Researcher: The target is a DUF3889 domain-containing protein from Bacillaceae, possibly just one domain of it: MKKYFVSFMLMLALFINFQELGHAQQADYEKYGRIAMAVVKADFPNDPVRDYEYLGRKKIDNTKVEDGFRFKVQENNQLFFVTIRVNHDLTNNKLLSLTVEAQKQ

The starting design is an 85-residue minibinder: EKRKVYIKVSKPGVTDKEFLKLAIVRAMLRQLGLIKSGTISYDEKEKALYVEAEVDANEDLDEALKELYEKLANDEDFQKFLEEI

Computed backbone of the complex, before any changes:
């Protein structure tokens, strides 16, 4: 059962990579999703990530955008959300800021 | 009690790799209970990466940050992950 869930998460991550094809503003969000996942795994190394969702891109100004990623993380038998927001510059692809917000119930 | 903690990287290559490295150090500090939360940001004026986090007023994080940063710089698994980004 847990093996299939991990496989499902890997398949879901690949599927998200295909959803934003063909739009220049969205070309890099896959990279930032992988960065966000790495941060979540570092924050919660013993808690499996059961799901994640791309929250979309918010324009900050003409060259800066924010990509949001929400992760469903399992601690023991309870689930909680971790939201990662990544600000980056479209002209040079530099990371500008990253925030981590965990919402436990 | 909350205060900001600033880590100046002596020469930030303005790269995702340096940003991610600091993001992982922040996560390790949180796991150790040394900070509660944090935002990682690049300051264009100072040309430095920094962490804004909540800490106890008397915590000295500089030694811990330096040690964790150096540990990641020597971690082969982390270096392999950086090459894949």
């Amino acid at each position: 059962m847990k093996k299939y869930f991990v496989s499902f998460m890997l398949m879901l991550a690949l599927f998200i990579n295909f959803q934003e094809l063909g739009h220049a503003q969205q070309a890099d969000y896959e990279k930032y999703g992988r960065i966000a996942m790495a941060v979540v795994k570092a924050d919660f190394p013993n808690d499996p990530v059961r799901d994640y969702e791309y929250l979309g891109r918010k324009k900050i100004d003409n060259t800066k955008v924010e990509d949001g990623f929400r992760f469903k993380v399992q601690e023991n038998n309870q689930l909680f959300f971790v939201t990662i927001r990544v600000n980056h510059d479209l002209t040079n692809n530099k990371l500008l800021s990253l925030t981590v917000e965990a919402q436990k119930q | 009690e909350k205060r900001k903690v600033y880590i100046k990287v002596s020469k930030p290559g303005v790269t995702d790799k340096e940003f991610l490295k600091l993001a992982i150090v922040r996560a390790m500090l949180r796991q150790l209970g040394l900070i509660k939360s944090g935002t990682i940001s690049y300051d264009e004026k100072e040309k430095a990466l920094y962490v804004e986090a909540e800490v106890d007023a008397n915590e000295d994080l500089d030694e811990a940050l330096k040690e964790l940063y150096e540990k990641l710089a020597n971690d082969e698994d982390f270096q392999k992950f950086l090459e894949e980004i």

How does it sit?

Modeller: The structures and binding effects here may be plausible, but all are computed rather than measured. The binder's first helix lies across a target helix and a neighbouring strand and loop. Its second strand pairs with the target's strand, backbone to backbone, at target L96 and L98. Near the binder's tail, F81 rests on target A38.

Researcher: Take F to Y at position 19. In the binder's first helix, F19 packs against target L95, L96, S97 and L98. Is that a predicted gain, loss or neutral change?

Modeller: A large predicted loss, with no reliable pose. Tyrosine adds only a hydroxyl, which may find neither room nor a hydrogen-bond partner in this leucine-rich patch.

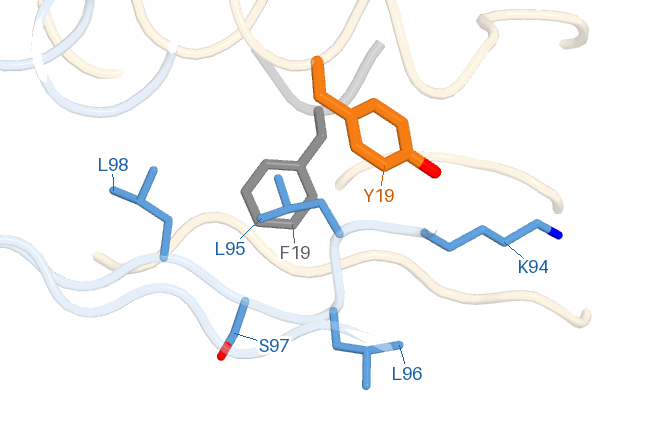
F to Y at position 19 near target K94 to L98, with the old side chain gray, the new one orange and target residues blue. Throughout, dashed lines are the polar contacts of just the one model drawn; the text counts only contacts that most of the models share.

Researcher: A23, in the same helix, only grazes target V39. Is modelled binding preserved, improved or reduced by A to L at position 23?

Modeller: Sharply reduced, and no convincing complex emerges. A light contact need not mean spare room, and leucine probably pushes the helices apart.

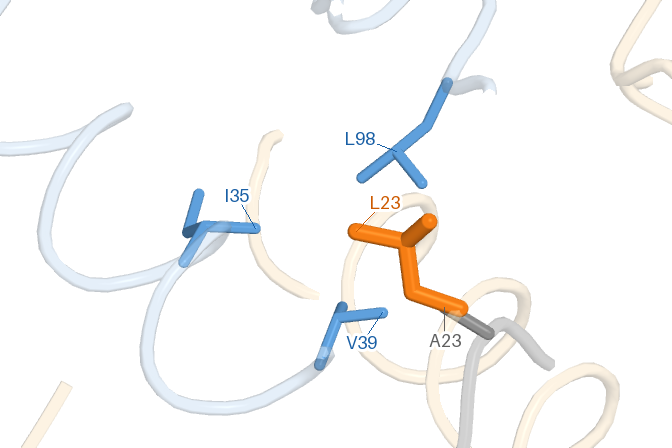
A to L at position 23, laid onto the parent's pose near target I35, V39 and L98.

Researcher: Binder A27 sits against target A42 and D43. Tell me whether A to H at position 27 gains or loses predicted affinity.

Modeller: It loses a great deal, leaving the placement uncertain. An imidazole ring is likely too bulky where a methyl group meets the target helix.

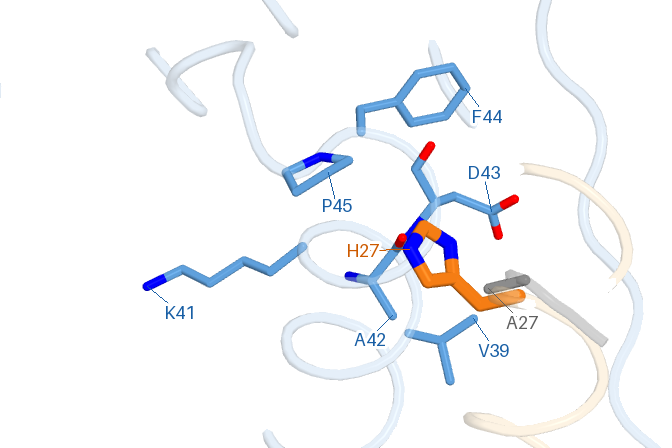
A to H at position 27, laid onto the parent's pose near target V39 and K41 to P45.

Researcher: Binder R26 forms a salt bridge with target D43 and packs on V100. How would you label R to Y at position 26?

Modeller: A large predicted loss, without a dependable pose. Arginine offers both a flexible hydrocarbon stem and a positive tip, whereas tyrosine is rigid and cannot supply that charge.

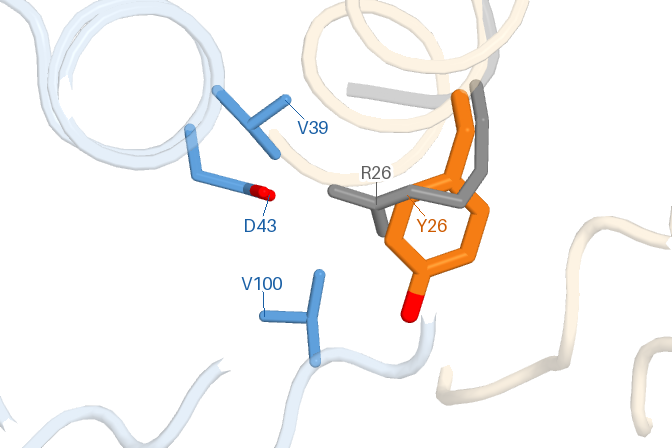
R to Y at position 26, laid onto the parent's pose near target V39, D43 and V100.

Researcher: Return to F19, against target L95 to L98. Does F to N at position 19 preserve, improve or reduce expected binding?

Modeller: It reduces it greatly, and the binder has no clear placement. Asparagine is small and polar. Taken with tyrosine, that suggests the patch prefers a large, wholly nonpolar group.

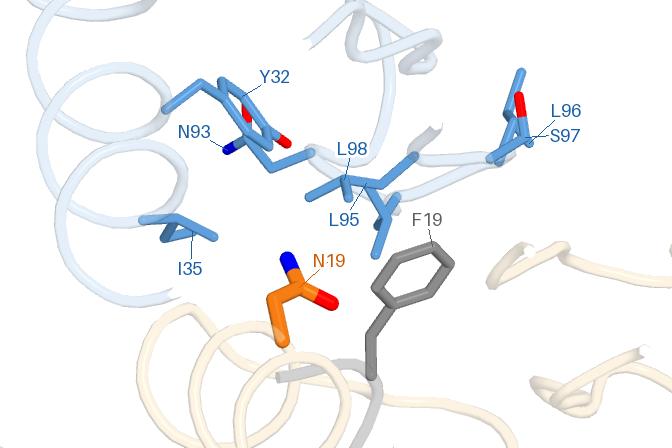
F to N at position 19, near target Y32, I35, N93 and L95 to L98.

Researcher: Binder R30 packs on target D43 and F44, forming a salt bridge with D43 and a hydrogen bond to its backbone. Does R to L at position 30 gain or lose affinity?

Modeller: It loses predicted affinity, and no trustworthy pose results. Leucine can make neither polar interaction, which probably explains the drop.

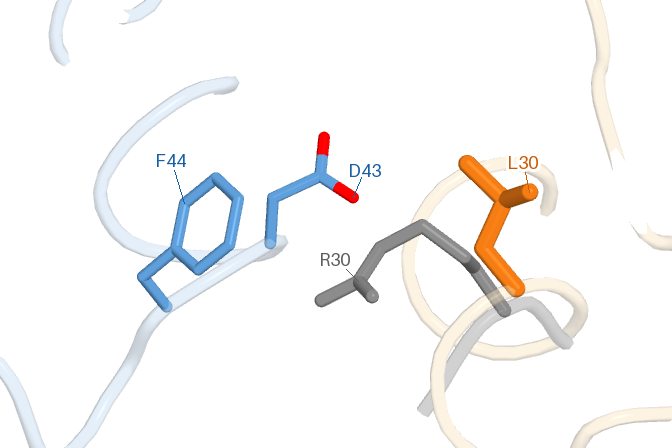
R to L at position 30, laid onto the parent's pose near target D43 and F44.

Researcher: Early in the binder's first helix, D16 touches target L95 and makes a salt bridge with K31. Gain, loss or neutral for D to G at position 16?

Modeller: A heavy computed loss, with the complex left unresolved. Glycine removes the charge and packing, and may also loosen the helix.

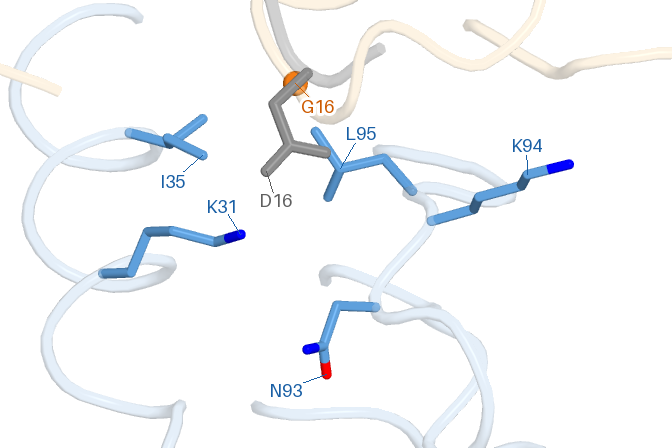
D to G at position 16, laid onto the parent's pose near target K31, I35 and N93 to L95.

Researcher: What about A to V at position 27, where alanine meets target A42 and D43? Is binding preserved, improved or reduced?

Modeller: Strongly reduced in the prediction, with no credible pose. Even valine seems too big here, and its branching suits helices poorly.

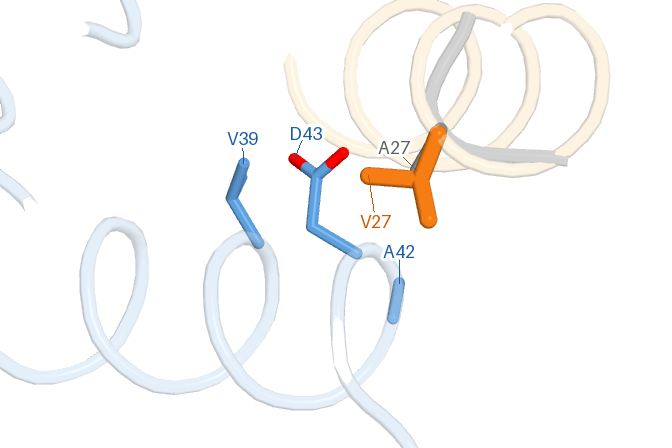
A to V at position 27, laid onto the parent's pose near target V39, A42 and D43.

Researcher: In the binder's second strand, I40 hydrogen-bonds with target L98, backbone to backbone. Does I to W at position 40 gain or lose predicted affinity?

Modeller: It loses heavily, and the placement becomes doubtful. Tryptophan has the same backbone groups, but its bulk may disturb the fold or keep the strands apart.

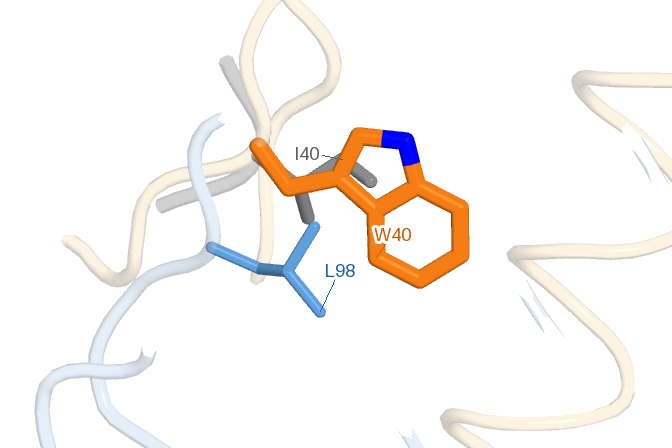
I to W at position 40, beside target L98.

Researcher: Late in the binder's first helix, Q31 packs on target D43 and P45. Label Q to N at position 31.

Modeller: A large predicted gain, and this design becomes the parent sequence. N31 keeps the P45 contact but no longer packs on D43. The binder shifts, and its I40 now packs on target L98. The shorter amide may let the surfaces settle together better.

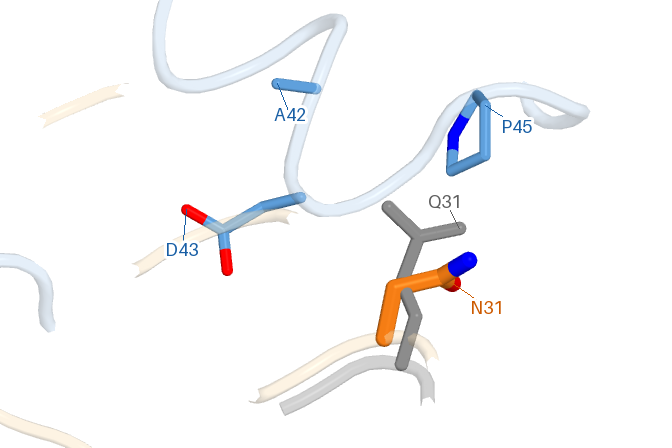
Q to N at position 31, near target A42, D43 and P45.

Researcher: In this parent, R30 still bonds to target D43 and touches F44. Is binding preserved, improved or reduced by R to L at position 30 now?

Modeller: Greatly reduced, as modelled. L30 scarcely reaches D43, and the pose moves. Binder Y42 gains a hydrogen bond to target K94, but binder L20 leaves target I35 and binder I40 stops packing on L98. Arginine seems to help position the whole interface.

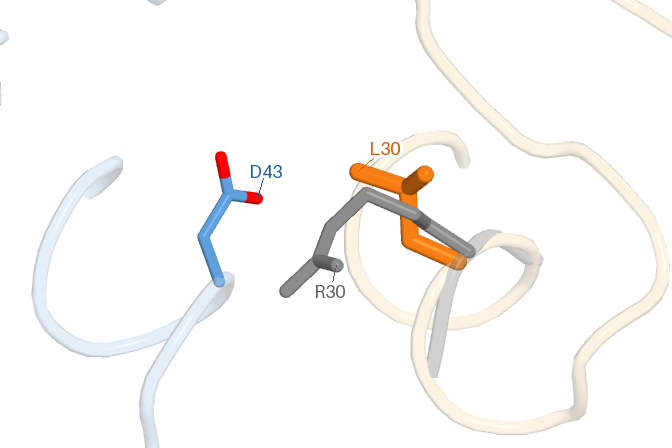
R to L at position 30 beside target D43, with the old binder laid onto the new pose.

Researcher: S41, in the binder's pairing strand, just brushes target L96 and S97. Tell me whether S to T at position 41 gains or loses affinity.

Modeller: It gains predicted affinity and is carried forward as the parent sequence. T41 touches the same residues just as lightly, so contacts don't explain the result. Threonine's preference for strands may steady the pairing.

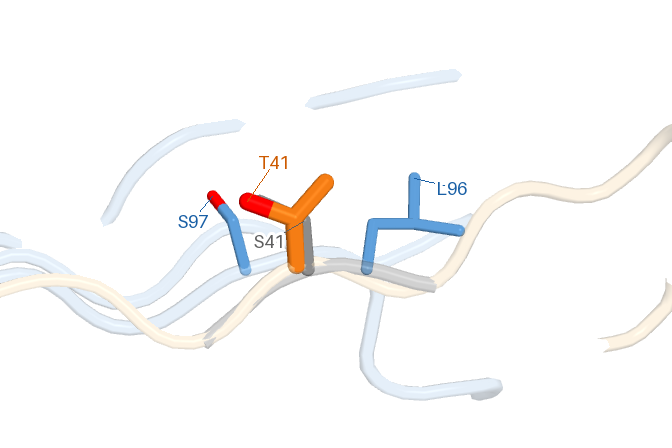
S to T at position 41, near target L96 and S97.

Researcher: S37, in a binder loop, has no consistent target contact. Is S to N at position 37 a gain, a loss or neutral?

Modeller: A large predicted loss. N37 packs on target E101 and hydrogen-bonds to the A102 backbone, while binder T39 reaches target T99. But the pose shifts, and binder D16, L20 and I85 lose their packing on target K94, I35 and K31, respectively. The new contacts apparently cost more than they return.

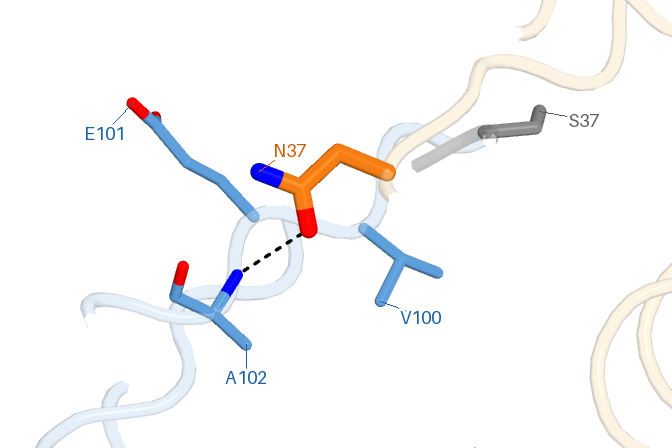
S to N at position 37 near target V100, E101 and A102, with the old binder laid onto the new pose.

Researcher: The binder's terminal I85 packs on target K31 and I35. Does I to V at position 85 preserve, improve or reduce binding?

Modeller: Predicted binding is about preserved, and the parent keeps isoleucine. Valine makes the same contacts, so the extra carbon seems dispensable.

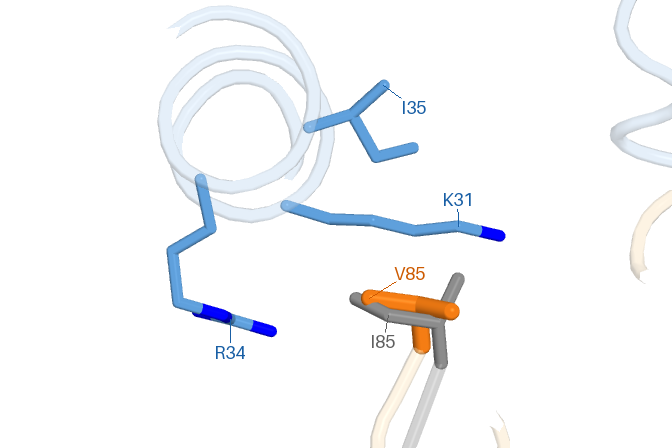
I to V at position 85, near target K31, R34 and I35.

Researcher: F19 still lies against target L95 to L98. In the current parent, does F to Y at position 19 gain or lose affinity?

Modeller: It loses much of its predicted affinity, again without a reliable pose. The substitutions elsewhere apparently make the hydroxyl no more welcome.

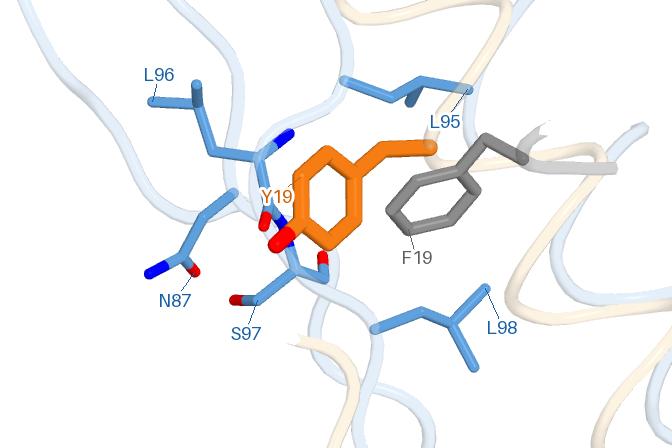
F to Y at position 19, laid onto the parent's pose near target N87 and L95 to L98.

Researcher: And how would you label A to G at position 27, where alanine packs on target A42 and D43?

Modeller: A predicted loss. G27 hardly touches either, and a hydrogen bond the parent has between binder N31 and the target's D43 backbone disappears. With histidine and valine also losing, alanine seems to fill the space best while supporting the helix.

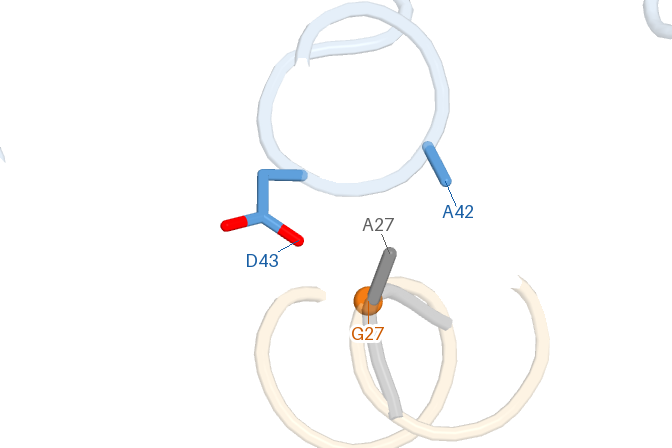
A to G at position 27 near target A42 and D43, with the old binder laid onto the new pose.

Researcher: Which design is best overall?

Modeller: The one with Q to N at position 31 and S to T at position 41. Its modelled interface is confident, and it is predicted to bind far better than the starting design: EKRKVYIKVSKPGVTDKEFLKLAIVRAMLRNLGLIKSGTITYDEKEKALYVEAEVDANEDLDEALKELYEKLANDEDFQKFLEEI

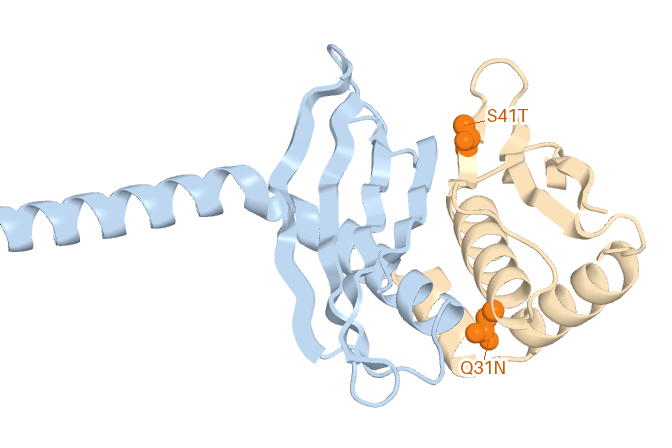
The final complex, with the target pale blue, the binder pale orange and side chains that differ from the start as orange spheres.

Researcher: What does this target want from a binder?

Modeller: The predictions favor phenylalanine at binder position 19 against target L95 to L98, and alanines at 23 and 27 facing the target helix. Around target D43 they favor arginines at 26 and 30 and the short amide of asparagine at 31, with aspartate at 16 near target K94 and L95. They favor isoleucine at 40 and threonine at 41 in the pairing strand, while either isoleucine or valine serves at 85. They argue against polar groups at 19, extra bulk at 23, 27 or 40, glycine at 16 or 27, losing either arginine, and new loop contacts that displace the rest of the interface.